User: An arginine sits in a loop beside a hydrophobic patch on my target, a DUF2384 domain-containing protein from Pseudomonadota. How does my minibinder meet it?

Target: MSTAVFDPVAKSDSPFWQEIGVASRGPRLYAQIEKGLPFKTFKTLSTMTGINQQDLSEIVAIASATLQRRNKAGRFSKDESDRIYRLAHLLDSAIELFEGDRDAAKRWISKPIRGLGGARPVDMIGTYAQSEAVFDLIGRLEHGVFS

Starting binder: LKLDDDLTPEYVDKMRKELLKEFGIDLSDRENFNDFIEIITDPDATDESLVEDFEKVRKRNEERRKQ

Modelled complex:
């Protein structure tokens, strides 16, 4: 711990990113996605979201048979890891919206949402365009209160 | 109090001001803000249920002041 008190990239990350073992941004994140995120990251997100692994794999667009192979291999592909990262980013952004209240964030991302045409936020991370809509909504909600 | 399907920053700001003025609900309070987000993003909400839900928030806040 004390011999490398601060890895500037790792130590600047919030406890959320530290718990899942993923850099929130920057070259370490890019390298982690290129190498493939460990299966443990997906398991941790399943626990944090309260979504079982089978349903979560559908959310991140990973077929059931592929998920079993990734469990054995221990890592996801690059494209799968990018979608898993978007899920993590969604949960982090929702936790920020609810000012650190993880239970509120967990509930909110799994509910149909008025500002998303009744879609659940977790169902909108399968494509970049959908995920942009969710992050934009979160920003609008935060901005309107503090303006 | 009116629902908005787009939840624009202008709408959110208008709601913040109305809740403070009409209900004494200050959205800088974390608990009030979290209730606000859950209430206005509920797709089953109606203009009428907004009033009911924010009245419950107001009563909770009043009971905290009586401690």
């Amino acid at each position: 711990m004390s011999t490398a008190v601060f890895d500037p990239v790792a130590k600047s990350d919030s406890p959320f990113w530290q718990e899942i073992g993923v850099a929130s941004r920057g070259p370490r994140l890019y390298a982690q996605i290129e190498k493939g995120l460990p299966f443990k990251t997906f398991k941790t997100l399943s626990t944090m979201t309260g979504i079982n692994q089978q349903d979560l794999s559908e959310i991140v667009a990973i077929a059931s048979a592929t998920l079993q192979r990734r469990n054995k291999a221990g890592r996801f592909s690059k494209d799968e890891s990018d979608r898993i990262y978007r899920l993590a980013h969604l949960l982090d952004s929702a936790i920020e919206l609810f000012e650190g209240d993880r239970d509120a964030a967990k509930r909110w991302i799994s509910k149909p949402i008025r500002g998303l045409g009744g879609a659940r936020p977790v169902d909108m991370i399968g494509t970049y365009a959908q995920s942009e809509a969710v992050f934009d909504l979160i920003g609008r909600l935060e901005h309107g209160v503090f303006s | 109090l009116k629902l908005d399907d787009d939840l624009t920053p202008e709408y959110v700001d208008k709601m913040r001001k109305e809740l403070l003025k009409e209900f004494g609900i200050d959205l800088s309070d974390r608990e009030n803000f979290n209730d606000f987000i859950e209430i206005i993003t509920d797709p089953d909400a109606t203009d009428e249920s907004l009033v009911e839900d924010f009245e419950k928030v107001r009563k909770r806040n009043e009971e905290r002041r009586k401690q």

Expert: That arginine, R114, forms a salt bridge with binder D5 and hydrogen bonds with the backbone around T41. Binder helix 2 covers target L97, F98, W108 and L141, while helix 1 reaches V145. Every structure and verdict here is a model's prediction, not a laboratory measurement. Of the residues discussed, those numbered above 67 are the target's, and the rest are the binder's.

User: What do D6L, in the opening loop, and R30L, in helix 2, do in round one?

Expert: Computed binding holds about steady, so the starting design remains the current lead. L6 keeps the backbone hydrogen bond to R140, which needs no particular side chain. L30 still touches E99 but leaves D101.

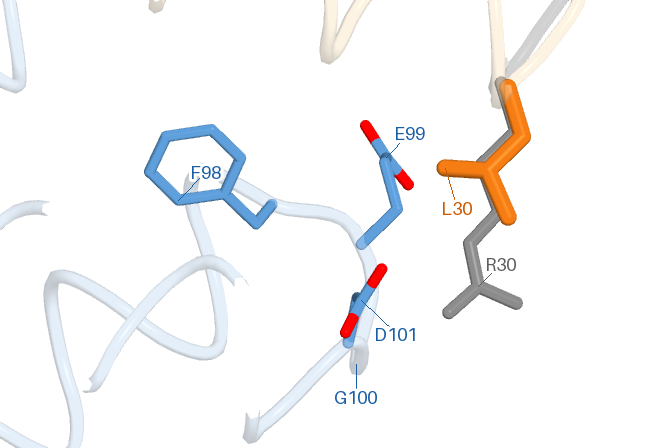
R30L near target E99 and D101, with the old side chain gray, the new one orange and target residues blue. Here and below, any dashes link polar atoms that lie close in one sampled model; a bond that most other predictions lack is treated as absent in the text.

User: And R30H with I37Y, both in helix 2?

Expert: The pair is expected to reduce affinity. H30 hydrogen-bonds to D101 but leaves E99, while Y37 trades W108 for V145 and F33 shifts off L97. Tyrosine may be too bulky here, though its effect isn't isolated.

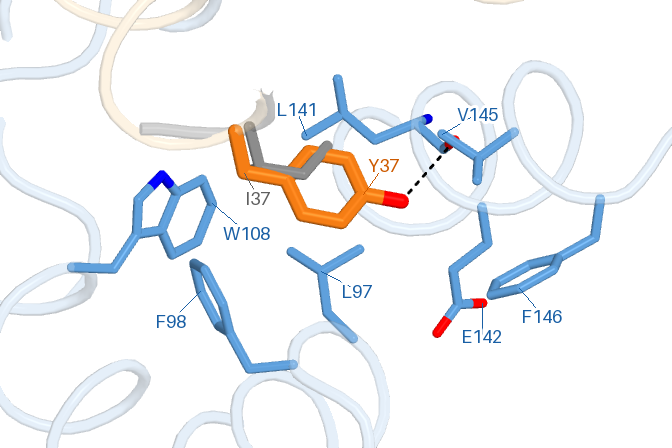
I37Y among target L97, F98, W108, L141 and V145.

User: What about T8I, P9A and F36S?

Expert: A large predicted loss, with no reliable placement of the binder. In the current lead, P9 of helix 1 rests against R140 and H143, while T8 and F36 only graze the target. Losing proline's rigidity or phenylalanine's bulk might unsettle the binder's fold.

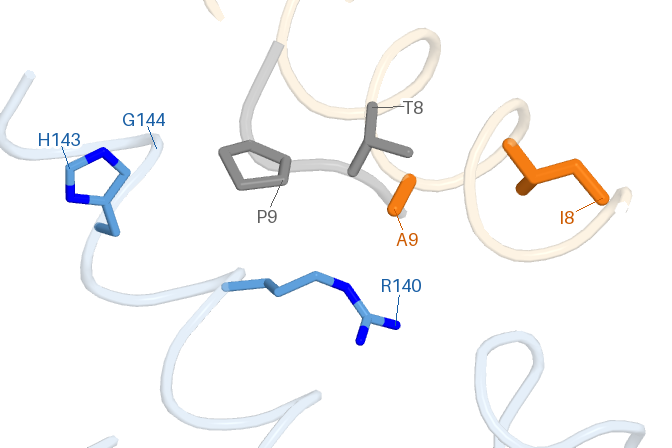
P9A and T8I overlaid on the earlier pose, near target R140 and H143.

User: How about D13S in helix 1 and T41F in helix 2?

Expert: The modelled interface deteriorates. Position 13 stays peripheral. F41 reaches further across the hydrophobic surface, to L137, but lacks the hydroxyl that hydrogen-bonds to W108. The extra packing may not repay that loss, although D13S could also play a part.

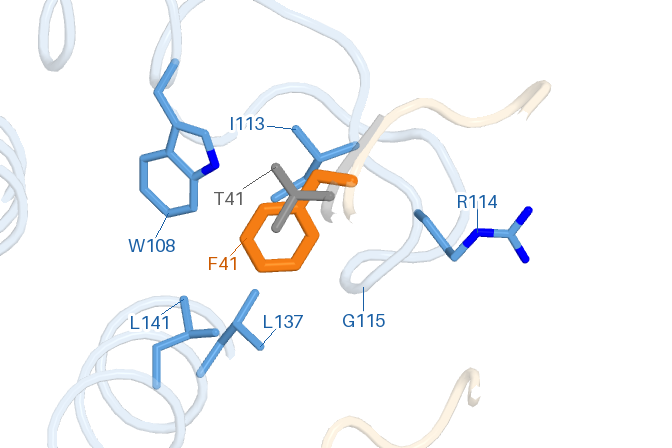
T41F beside target W108, I113, L137 and L141.

User: Suppose the substitutions are D13Y and I37P.

Expert: Computed binding goes down sharply, and the binder's position becomes uncertain. Proline is a plausible culprit, since it tends to break helices and replaces an isoleucine nestled against L97, F98, W108 and L141, but a bulky Y13 may share the blame.

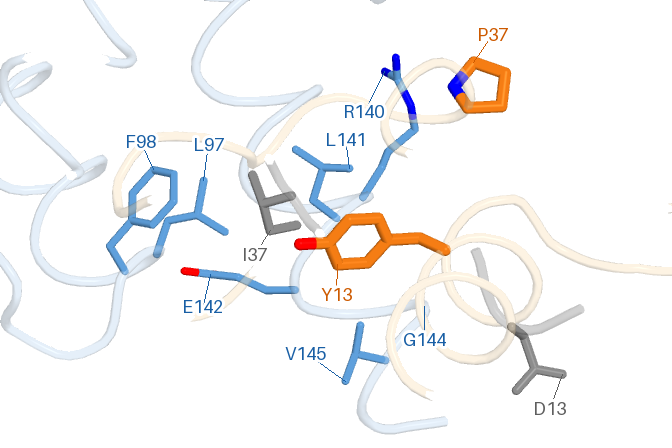
I37P and D13Y overlaid on the earlier pose, with target L97, F98, L141 and G144.

User: What follows from L1M, at the N-terminus, with D13E?

Expert: Predicted affinity is essentially unchanged, and neither is kept. Position 1 makes no lasting contact either way, and E13 skims G144 and S147 as aspartate does.

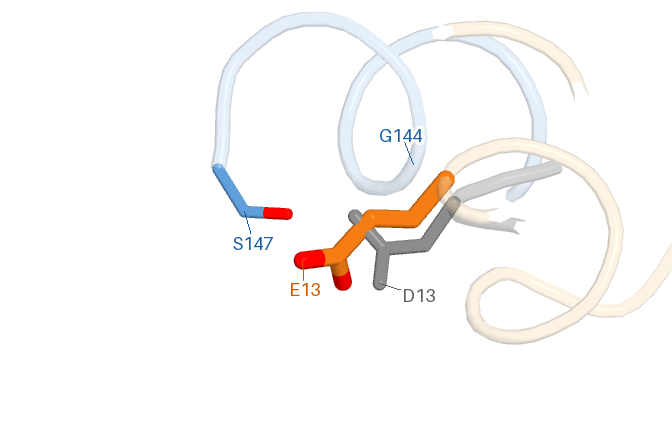
D13E near target G144 and S147.

User: And D5Q, N34M and F36S?

Expert: The calculation disfavors them. Q5 exchanges the R114 salt bridge for a backbone hydrogen bond with G115. In helix 2, M34 keeps F98 and adds D101, while S36 loses a faint touch on V145. The missing charge pair may contribute.

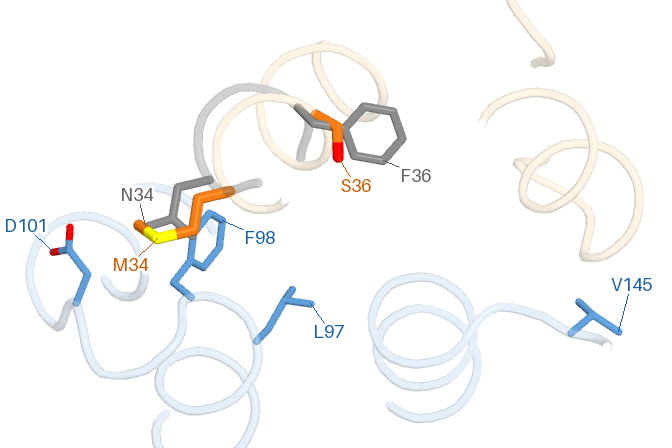
N34M and F36S with target F98, D101 and V145.

User: How do D13S, I37W and T41Y fare?

Expert: They are expected to reduce affinity greatly, and no dependable binding arrangement emerges. Large rings replacing compact I37 and T41, a helical turn apart, plausibly crowd the surface around W108 and L141.

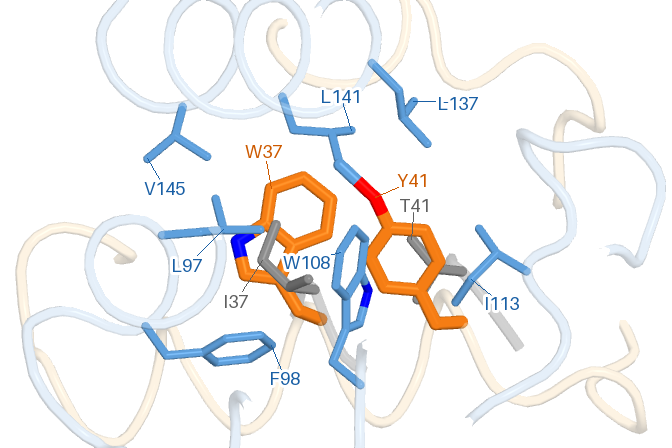
T41Y and I37W with target F98, W108 and L141.

User: What about the loop substitutions L7E and D42F?

Expert: Computed binding goes down. E7 gains a salt bridge to R114, but D5 loses its own, and F42 gives up a backbone hydrogen bond to that arginine. Placing a charge against hydrophobic L137 and L141, where leucine sits in the current lead, may also be costly.

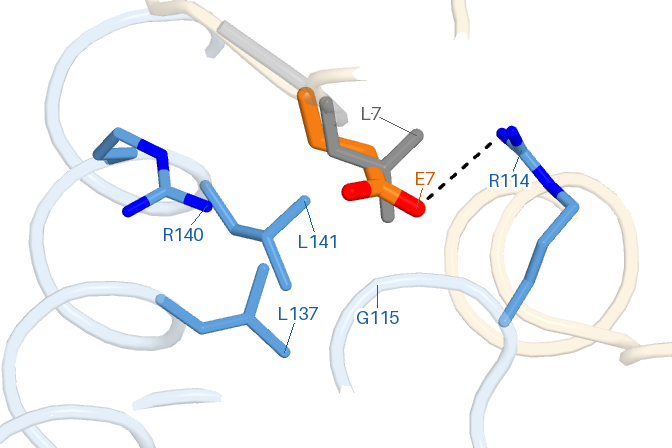
L7E among target R114, L137, R140 and L141.

User: What does a round with L3D, T8W and I40D give?

Expert: The modelled interface deteriorates severely, leaving no trustworthy pose to inspect. In the current lead, L3 of the opening loop lies against R114, T8 brushes R140, and I40 of helix 2 just reaches R114 and L141. Two acids in place of hydrophobic side chains, or the large tryptophan, might disturb how loop and helix meet there.

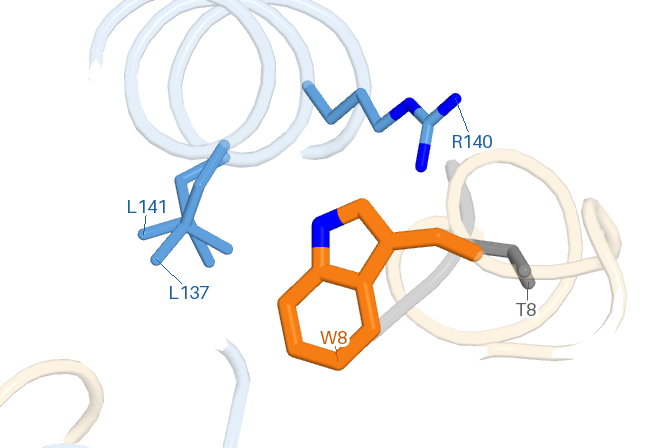
T8W near target L137, R140 and L141.

User: And F36Y, E38F and P43G?

Expert: These are strongly disfavored by the calculation, which cannot settle where the binder sits. Phenylalanine cannot reproduce the salt bridge from E38 in helix 2 to R107, and glycine may loosen the loop where P43 meets P112 and I113. Y36 adds a hydroxyl near V145. Their separate effects are unknown.

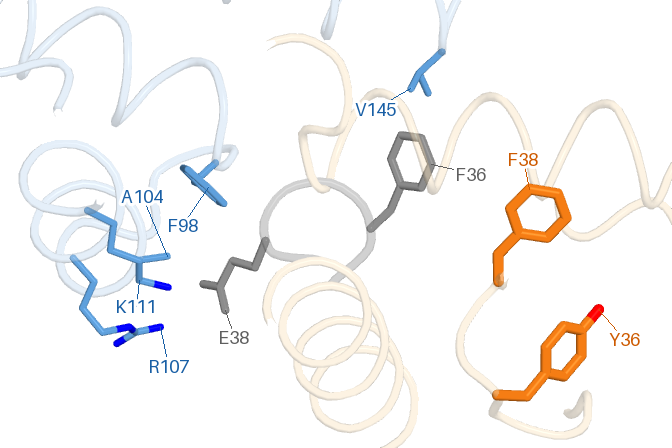
E38F and F36Y overlaid on the earlier pose, with target F98, R107, K111 and V145.

User: What happens with V12L, F33R and A45P?

Expert: Computed binding stays about level, and the current lead stands. In helix 1, L12 moves from G144 and V145 to R140 and L141. In helix 2, R33 keeps V145 and swaps packing against L97 for a hydrogen bond to its backbone and a salt bridge with E99. P45 loses a backbone hydrogen bond to R114, while I40 gains one. These trades seem to cancel.

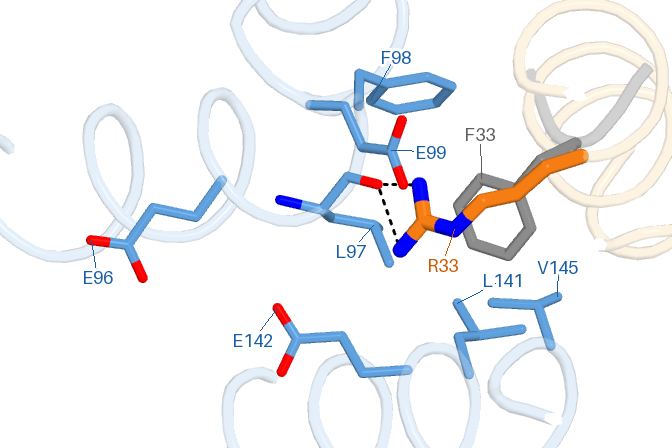
F33R with target L97, E99 and V145.

User: And L7E with R16K and P43I?

Expert: This round brings a predicted loss. E7 leaves L137 and L141, and the D5 salt bridge disappears again, suggesting that leucine helps seat the opening loop. K16, in helix 1, preserves the V145 contacts. I43, just past helix 2, keeps P112 and reaches G118 but loses I113 and R114.

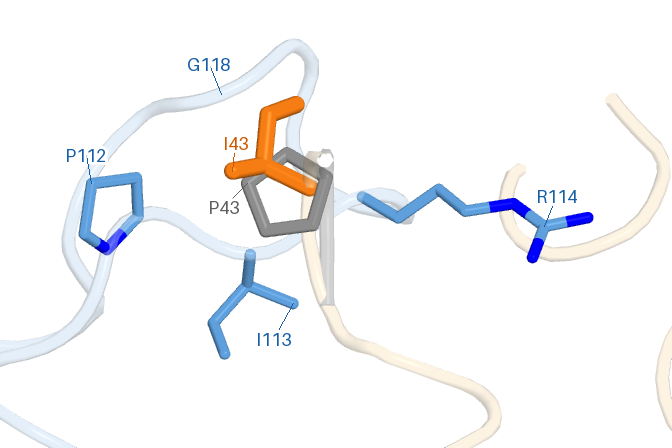
P43I beside target P112, I113, R114 and G118.

User: How about D6E, R30K and P43A?

Expert: Together they are expected to enhance affinity, and this variant becomes the current lead. E6 retains the backbone bond to R140, and K30 gains a hydrogen bond to the backbone of E99. A43 keeps proline's contacts and adds a backbone hydrogen bond with P112, probably through the amide hydrogen that proline lacks. The new bonds may outweigh I37 leaving W108 and D42 releasing R114, but no single substitution can take the credit.

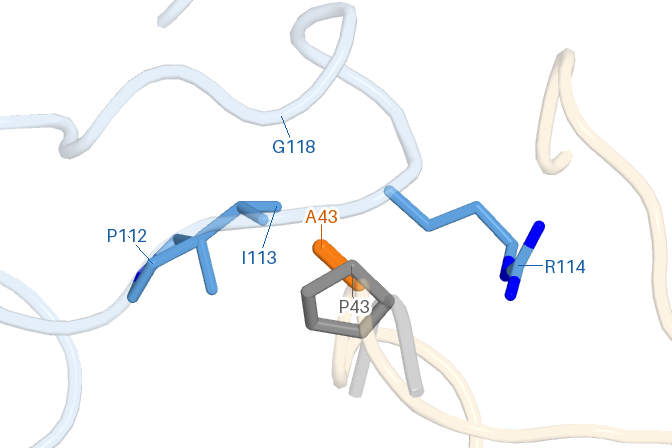
P43A beside target P112, I113 and R114.

User: What do L19A in helix 1 and E31Q in helix 2 do?

Expert: The modelled interface improves, and both join the current lead. Neither position holds a contact with the target before or after. Elsewhere, D13 settles against G144, while L7, K30 and I37 leave G115, E99 and L141 respectively. The contacts don't explain this gain.

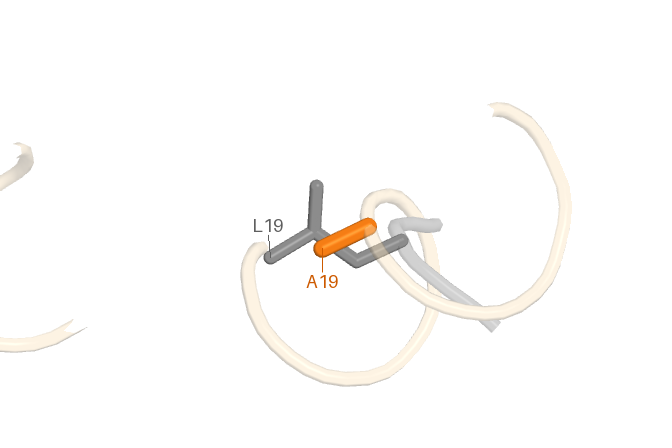
L19A, with no target residue close enough to be drawn.

User: And L27Y, E38Q and T41L?

Expert: Computed binding goes down steeply, so none is kept. Y27, in the loop before helix 2, loses leucine's contact with V145. Q38 stays against F98 but gives up salt bridges to R107 and K111, and L41 touches W108 without hydrogen-bonding to it. Losing those polar anchors together is a plausible cause.

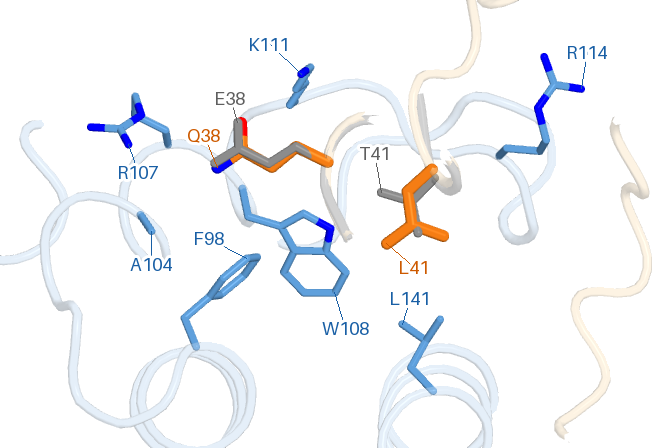
T41L and E38Q with target F98, R107, W108 and K111.

User: Which design comes out best, and what does this target want from a binder?

Expert: The best carries D6E, L19A, R30K, E31Q and P43A, a large predicted gain over the start.

Final binder: LKLDDELTPEYVDKMRKEALKEFGIDLSDKQNFNDFIEIITDADATDESLVEDFEKVRKRNEERRKQ

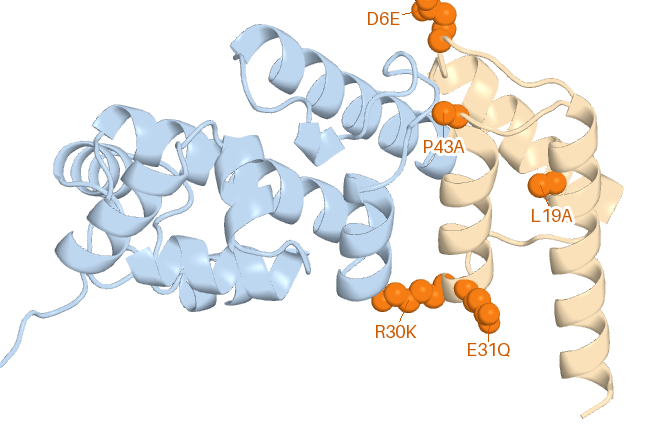
The final complex, with the target pale blue, the binder pale orange and the substituted side chains as orange spheres.

The predictions favor a hydrophobic face ringed by polar anchors. Binder I37 covers target L97 and F98, L7 lies on L137, P9 meets R140 and H143, and L27, F33 and F36 gather around V145. Acidic side chains at binder positions 5 and 38 pair with target R114 and with R107 and K111, while a small hydroxyl-bearing residue at 41 hydrogen-bonds to W108. Lysine at 30 and alanine at 43, favored as part of one set, bond to the target's backbone. Positions 1 and 6 appear tolerant.

Variants with large rings at 37 or 41, proline at 37, a charge at 7, serine at 36, or no acid at 5 or 38 are all disfavored, although each of those changes comes alongside others.